The binder covered a patch of β-strands on its target, a DUF3298 domain-containing protein from Robiginitalea, where nonpolar side chains lay beside a cluster of charged ones. The binder was a nanobody (VHH) of 117 residues, and numbering is sequential along each chain, with no antibody scheme applied. All structures and binding effects here were computed, and none was measured.

Target sequence: MKTTLAPIQERPVRRLARVFTAILLILVPAGCQEPETLGFTPREYLGQVCADCPSVRVYVPEASEEKALGRAVNRSVREEVIEWLDYDEVSGASDIPEAIRAFGAGYRNLREQFPDEAIGWEATVEGVVALESDELLSLKLDGYIFTGGAHGFTRTRYLNFDKKSARELDNRELFRDLPGLEALAEAAFRDSQGIASDAEINSTGFMFEDNQFRLPDTIGFEAEGLVLLYNPYEVASYADGPVRVVIPYADANPYLALSAGMQPPA

Starting nanobody: QLQLVESGGGLVQAGGSLRLSCTASGSTYSMGWFRQGPGKEREFVASIRVLFGETYYVDSVKGRFTISRDNAKNTLYLQMNSLKSEDTAVYYCAASTTLIYDEFDHWGKGTRVTVSS

This is the structural model for those sequences.
Amino acid sequence: MKTTLAPIQERPVRRLARVFTAILLILVPAGCQEPETLGFTPREYLGQVCADCPSVRVYVPEASEEKALGRAVNRSVREEVIEWLDYDEVSGASDIPEAIRAFGAGYRNLREQFPDEAIGWEATVEGVVALESDELLSLKLDGYIFTGGAHGFTRTRYLNFDKKSARELDNRELFRDLPGLEALAEAAFRDSQGIASDAEINSTGFMFEDNQFRLPDTIGFEAEGLVLLYNPYEVASYADGPVRVVIPYADANPYLALSAGMQPPA
Amino acid sequence: QLQLVESGGGLVQAGGSLRLSCTASGSTYSMGWFRQGPGKEREFVASIRVLFGETYYVDSVKGRFTISRDNAKNTLYLQMNSLKSEDTAVYYCAASTTLIYDEFDHWGKGTRVTVSS
Repeated sequence: MKTTLAPIQERPVRRLARVFTAILLILVPAGCQEPETLGFTPREYLGQVCADCPSVRVYVPEASEEKALGRAVNRSVREEVIEWLDYDEVSGASDIPEAIRAFGAGYRNLREQFPDEAIGWEATVEGVVALESDELLSLKLDGYIFTGGAHGFTRTRYLNFDKKSARELDNRELFRDLPGLEALAEAAFRDSQGIASDAEINSTGFMFEDNQFRLPDTIGFEAEGLVLLYNPYEVASYADGPVRVVIPYADANPYLALSAGMQPPA
Repeated sequence: QLQLVESGGGLVQAGGSLRLSCTASGSTYSMGWFRQGPGKEREFVASIRVLFGETYYVDSVKGRFTISRDNAKNTLYLQMNSLKSEDTAVYYCAASTTLIYDEFDHWGKGTRVTVSS
């Protein structure tokens, strides 16, 4: 005789069908690509305007902090600007306004020691989003710092980020074949600077240590390609500006750890 | 609101020269020139970083065109030498206020350049 109590165990099987539906939804998240670009807002910081205040101007992109990448970008930009403005490192500035005040305090201290000195200090920092691909974000910071003497100092830094891990990358992390990239870079440097392949790298007046080509400390990504930038005094002498070499992505791509290839959205 | 006013377009013979000007009514981070030929999409020509003076060119104009800026006049220039018929286009002044390279958010009305053979 059939009884209605036997169907009770089939109800738990129906509940297990809901679990399979939830498992399928979990497997679908791998298809949810969200390669959205990071949102940026320009941010300006100005030094106080007064008779004994230095001229200070900081223009940098501020990332949206809804995602970890944006928070990492803003932290790295802040830390770099602080490093440039708080050059004696004793003030302990923790944000850009504090670093600007530290720069101003340095100038006033100089004026106290040399009250007849009329030369004002100056600091300018400008940041731009140089490249954003699906995997990579590269920001460029340019600065001019004048604290007296014959002239100021120019400086360029790239801040390169892995978008997936939301981390700033060291230069070593940019490449999966560093020796291959170094050989390509040396050839590109020699070609751009008119140095024959059988000549010493310093034969035309460069100052590479041990007369050996090396990559610059400043490496970044722009629409044109991989940028190798030697800041003033890094490998060149006297009145020379920065030395900039660009390797097109067609040539650099085999050596890159992350895709910086151009997939222009328009 | 930032305004960009172009001038200097006209008719010129192939091999000739022309200088375009663009006056901006306010501060910009980058300025540049774009062009649109008949039946073609708008294309990048050249740009300059206003503060640091870095310049960029499309390959087809390198060595022939020079972008420059007069900071005192807040004016952008494009010196066009060795003009070719394929340089015939409406040239647009553009500006960026976003601090994103090659993202131009303000545009002039354009100035026509015609290169005759």

In the starting model, binder Leu99, Ile100 and Tyr101 ran alongside the target strand that carries Val129. Binder Arg49, Leu51, Phe52 and Glu54 faced the region around target Glu126, Lys140 and Asp142. Each variant carried a single binder mutation and was compared with the current lead, initially this starting design.

Threonine 98 to glycine was computed against the starting design and came out strongly negative for binding. The threonine had only grazed target Pro42, yet the glycine variant could not be placed reliably on the target. So light a contact did not explain the loss. Glycine may have loosened the loop that presents binder residues 99 to 101.

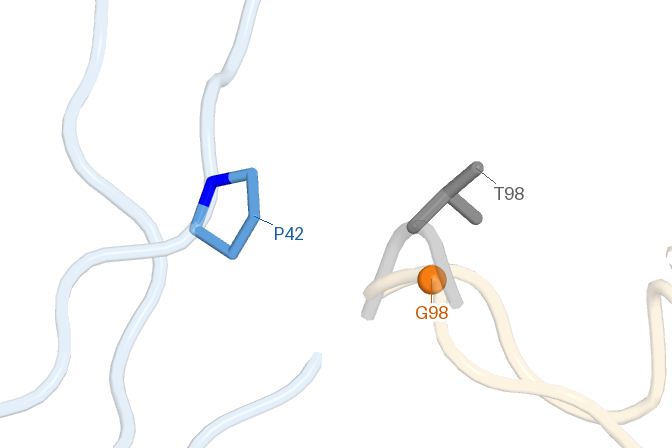
Threonine 98 to glycine beside target Pro42, with the old side chain in gray, the new residue in orange and the target in blue. Only one of the repeated predictions is pictured each time, with dashes for its possible hydrogen bonds; the text follows the consensus of the predictions, so the two can differ.

Predicted affinity after arginine 49 to leucine stood far below that of the current lead. The arginine had formed salt bridges with target Glu126 and Asp142, despite the like charge of target Lys140 nearby. With leucine, no dependable binding mode emerged, probably because a short, neutral side chain left those carboxylates without their partner.

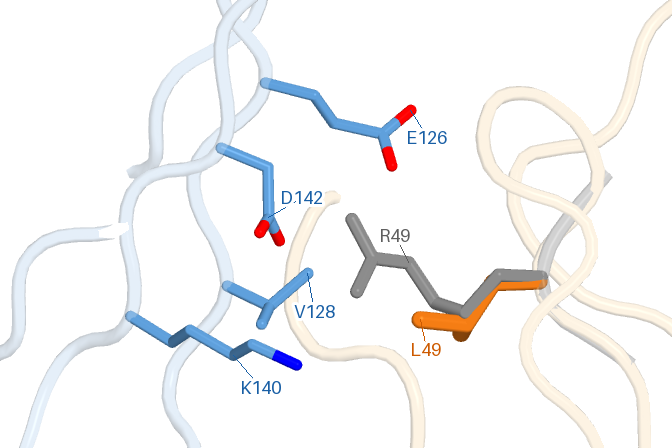
Arginine 49 to leucine, laid onto the earlier pose, with target Glu126, Val128, Lys140 and Asp142.

With serine 30 to phenylalanine included, the binder was predicted to outbind the current lead by a wide margin. Serine had made no lasting contact, whereas the phenyl ring rested on target Val128. The pose shifted, and binder Tyr29 gained contact with target Pro42, binder Leu51 with target Tyr59, and binder Leu99 with target Glu126. Covering the nonpolar valine and reseating these other residues plausibly both helped. This variant became the current lead.

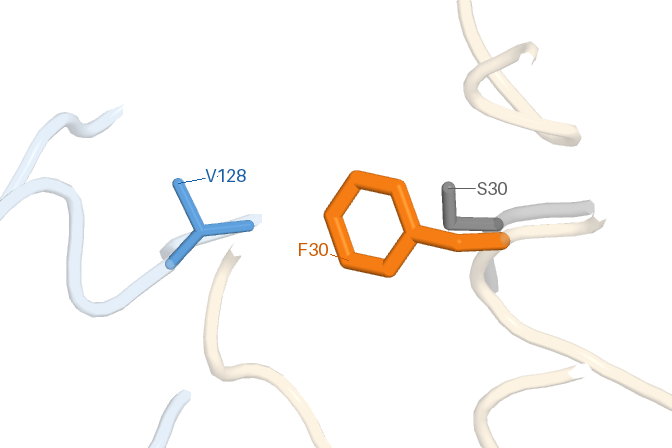
Serine 30 to phenylalanine, with target Val128.

When isoleucine 100 to leucine went ahead, the current lead remained the better predicted binder. Leucine kept the contact with target Val129 and also reached target Phe40, but the binder moved and its Leu51 lost touch with target Thr124. The added contact apparently did not make up for the altered fit.

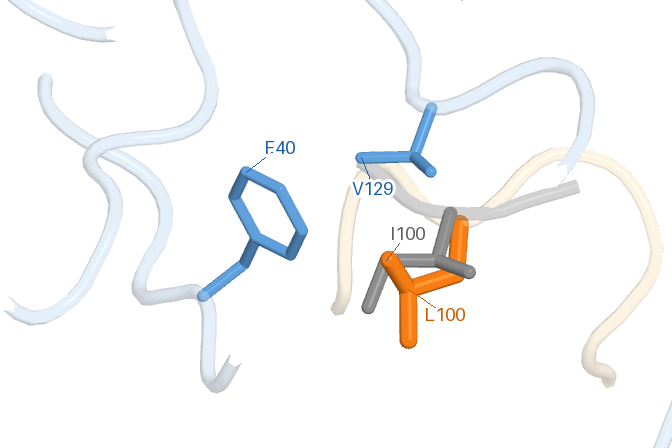
Isoleucine 100 to leucine, with target Phe40 and Val129.

Computed against the current lead, arginine 49 to phenylalanine was heavily unfavorable for binding. An aromatic ring could not reproduce the salt bridges to target Glu126 and Asp142, and the model gave no trustworthy placement. Together with the leucine result, this suggested that nonpolar bulk was no substitute for arginine at this acidic spot.

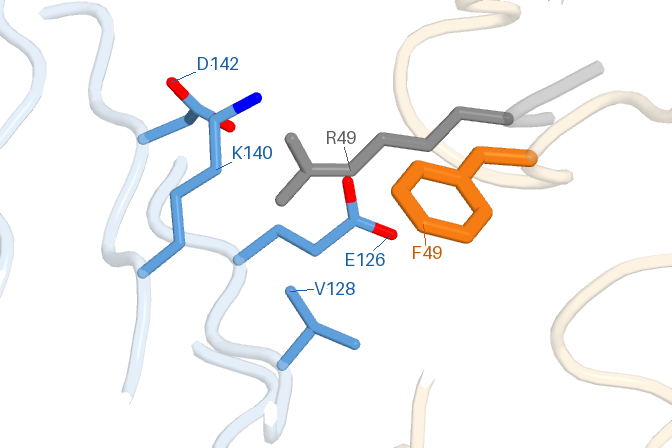
Arginine 49 to phenylalanine, with target Glu126, Val128, Lys140 and Asp142.

Modelled affinity after phenylalanine 52 to threonine fell far below that of the current lead. The ring had lain across target Thr124, Glu126, Asp142 and Gly143. Threonine held no consistent contact, and the pose shifted. It was probably too small and polar to sit usefully against this stretch of strand.

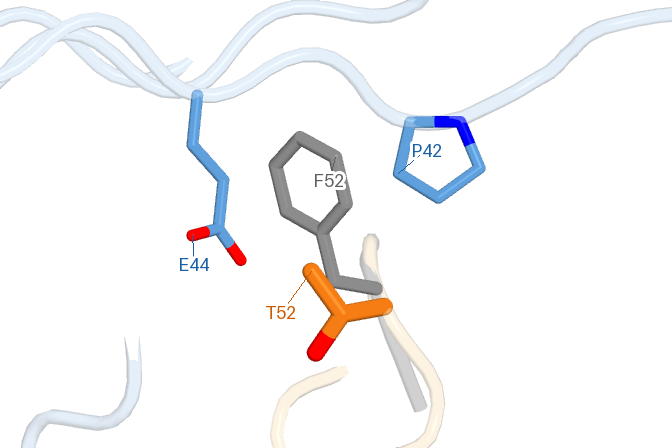
Phenylalanine 52 to threonine, with the old binder laid onto the new pose and target Pro42 and Glu44 drawn.

As long as it carried leucine 99 to asparagine, the binder was expected to underperform the current lead badly. Leucine had nestled among target Pro42, Tyr59, Val60, Pro61, Glu126 and Val128, while its backbone hydrogen-bonded to that of target Val129. The variant had no well-defined position on the target. Asparagine is similar in size, so the likely cost was burying a polar amide in a mostly nonpolar pocket.

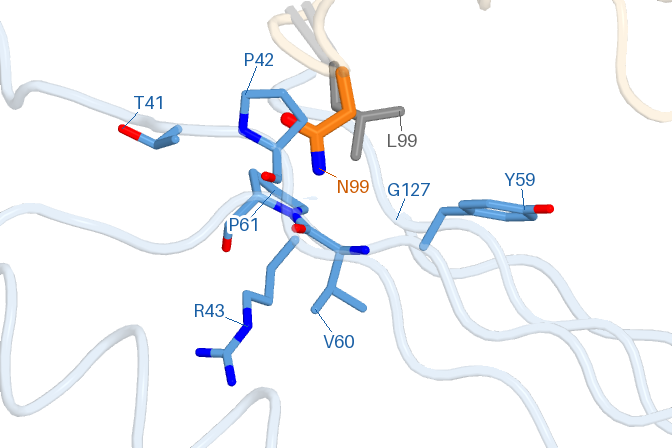
Leucine 99 to asparagine, laid onto the earlier pose, with target residues including Pro42, Tyr59, Val60 and Pro61.

Arginine 49 to lysine left the current lead as much the better binder in the prediction. Lysine still formed salt bridges with target Glu126 and Asp142 and still sat near target Lys140. However, it lost arginine's close packing against Asp142, and in the shifted pose binder Tyr101 came away from target Val128. Positive charge alone seemed insufficient, which pointed to a role for arginine's reach and flat guanidinium group.

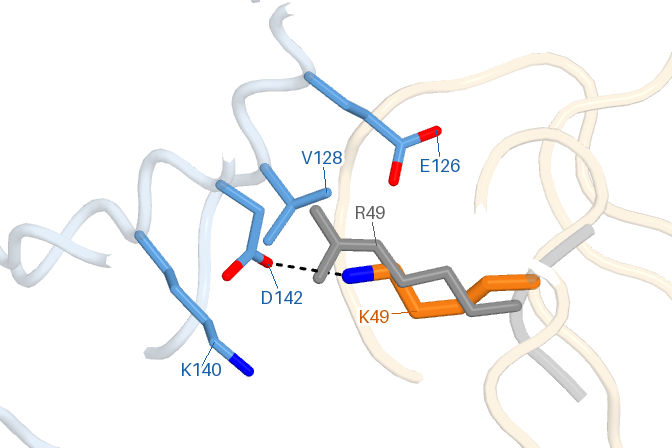
Arginine 49 to lysine, with target Glu126, Val128, Lys140 and Asp142.

Phenylalanine 30 to aspartate, computed against the current lead, was sharply negative for binding. It removed the ring that had covered target Val128, and the complex could no longer be modelled with confidence. A carboxylate is costly to strip of water, which presumably made it a poor neighbor for valine.

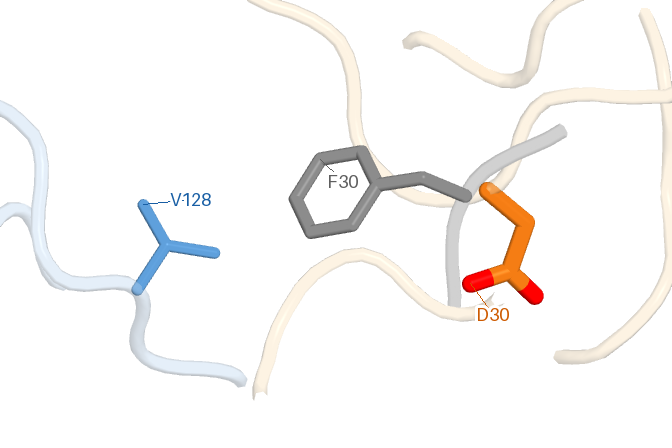
Phenylalanine 30 to aspartate, with target Val128.

Predicted affinity after phenylalanine 52 to isoleucine stood above that of the current lead. Isoleucine touched only target Asp142, giving up the ring's contacts with target Thr124, Glu126 and Gly143. The pose adjusted, and binder Tyr29 gained contact with target Glu44. A compact hydrophobic side chain may have let the binder settle better while keeping a foothold that threonine had lacked. This variant, carrying both Phe30 and Ile52, became the current lead.

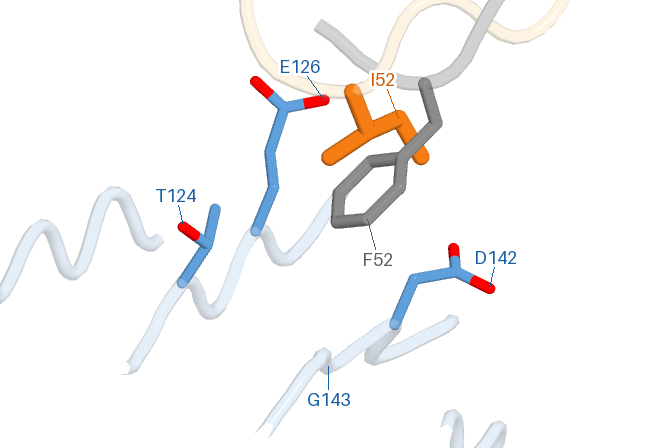
Phenylalanine 52 to isoleucine, with target Thr124, Glu126, Asp142 and Gly143.

With isoleucine 52 to proline in place, the binder was predicted to fall far short of the current lead. Isoleucine had leaned on target Asp142, and the proline variant found no convincing binding mode. Proline is also compact and nonpolar, but it restricts the backbone and lacks an amide hydrogen, so it may have distorted the loop.

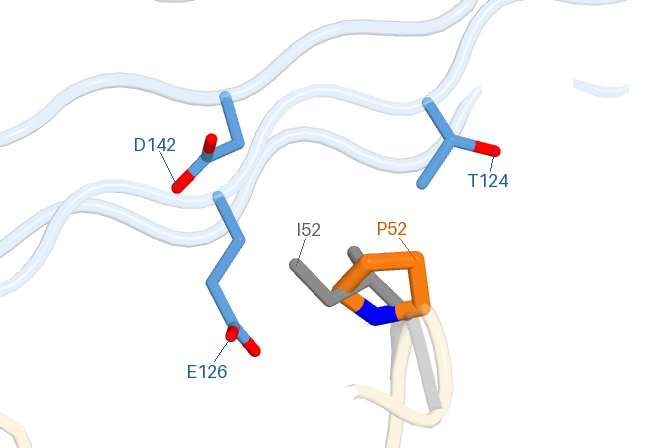
Isoleucine 52 to proline, laid onto the earlier pose, with target Thr124, Glu126 and Asp142.

When isoleucine 52 to lysine went ahead, the current lead was by far the better modelled binder. Lysine stayed against target Asp142 and even formed a salt bridge with it. The pose shifted, though, separating binder Tyr29 from target Glu44 and binder Leu51 from target Arg57 and Thr124. The new ion pair appeared to be worth less than the packing lost elsewhere.

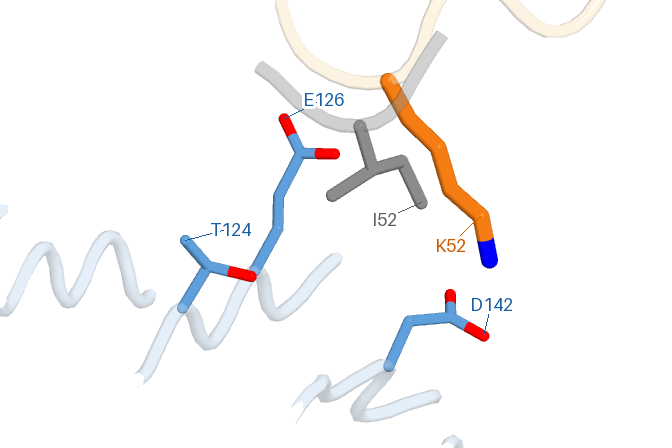
Isoleucine 52 to lysine, with target Thr124, Glu126 and Asp142.

The computed effect of leucine 99 to tyrosine, relative to the current lead, was a large loss of binding. Where leucine had fitted between target Pro42, Pro61 and their neighbors, tyrosine yielded no reliable complex. Its longer, rigid side chain probably crowded the pocket, and its hydroxyl may have added a burial penalty.

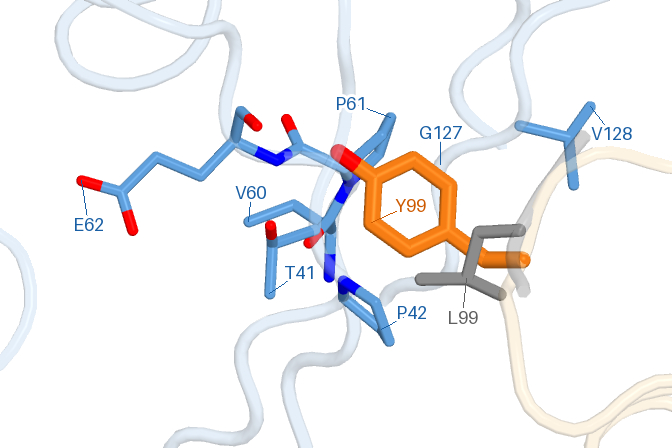
Leucine 99 to tyrosine, laid onto the earlier pose, with target residues including Pro42, Val60, Pro61 and Val128.

Expected affinity after leucine 99 to isoleucine lay far below that of the current lead. The binder adopted a different pose, with residue 99 out of its pocket and against target Thr124, Glu126, Asp142, Gly143 and Tyr144. Since these isomers differ in where they branch, the pocket seemed to select for shape as well as hydrophobicity.

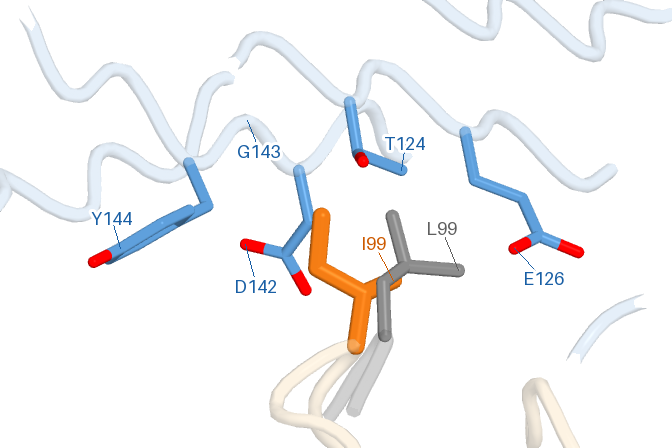
Leucine 99 to isoleucine, with the old binder laid onto the new pose and target Thr124, Glu126, Asp142, Gly143 and Tyr144 drawn.

As long as leucine 99 to phenylalanine was included, the binder was predicted to trail the current lead by a long way. Leucine's seat against target Pro42, Tyr59 and Pro61 gave way to an uncertain placement. Phenylalanine lacks tyrosine's hydroxyl, so ring size and shape were the likelier problem for both aromatic variants.

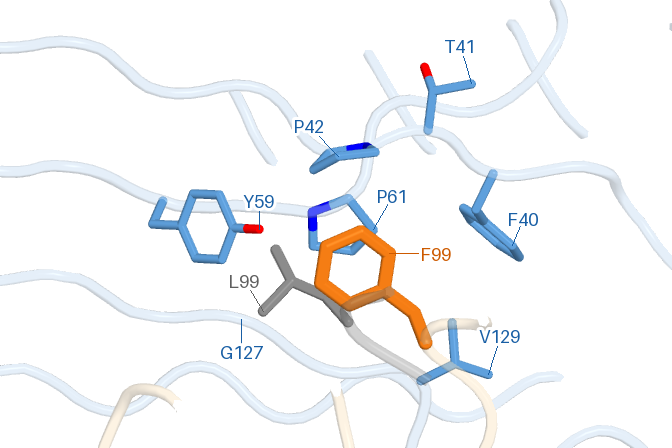
Leucine 99 to phenylalanine, with target residues including Phe40, Pro42, Tyr59, Pro61 and Val129.

Leucine 51 to tyrosine left the current lead as the better predicted binder. Leucine had spanned target Arg57, Tyr59, Thr124 and Glu126, and of these tyrosine kept only Tyr59. As the pose shifted, binder Ile52 picked up target Glu126, but binder Tyr29 lost its packing against target Glu44. The larger ring seemed unable to lie across the strands as leucine had.

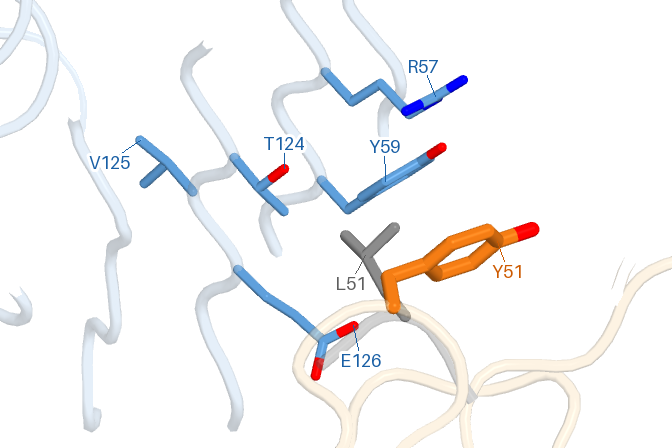
Leucine 51 to tyrosine, with target Arg57, Tyr59, Thr124, Val125 and Glu126.

The best design overall combined serine 30 to phenylalanine with phenylalanine 52 to isoleucine. It was predicted to bind far better than the starting nanobody, and its interface was modelled with confidence.

Final nanobody: QLQLVESGGGLVQAGGSLRLSCTASGSTYFMGWFRQGPGKEREFVASIRVLIGETYYVDSVKGRFTISRDNAKNTLYLQMNSLKSEDTAVYYCAASTTLIYDEFDHWGKGTRVTVSS

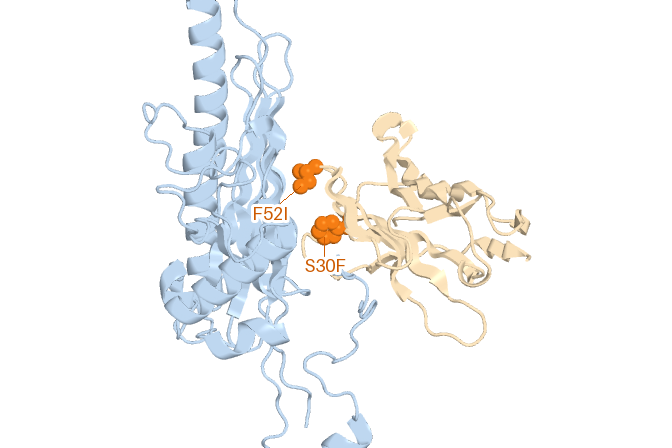
The whole final complex, with the target in pale blue, the binder in pale orange and the side chains that differ from the start as orange spheres.

On the nonpolar part of this target, the predictions favored leucine at binder position 99, seated in the pocket around target Pro42, Tyr59, Val60 and Pro61. Polar, aromatic and differently branched replacements all fared much worse. Binder Leu99 and Tyr101 made backbone hydrogen bonds with target Val129, and within that loop threonine was preferred to glycine at 98 and isoleucine to leucine at 100. Position 30 did best with a hydrophobic ring over target Val128.

On the charged part, the predictions favored arginine at binder position 49, paired with target Glu126 and Asp142, where even lysine was a poor substitute. Beside it they favored medium-sized aliphatic residues, leucine at 51 and isoleucine at 52. The final model also had binder Glu54 in a salt bridge with target Lys140, binder Tyr29 hydrogen-bonded to target Glu44, and binder Tyr101 against target Val128, Ala130 and Glu222, although no variant tested those positions. The predictions argued against aspartate at 30, nonpolar residues at 49, tyrosine at 51, and threonine, proline or lysine at 52, and more generally against gaining a local contact at the expense of packing elsewhere in the interface.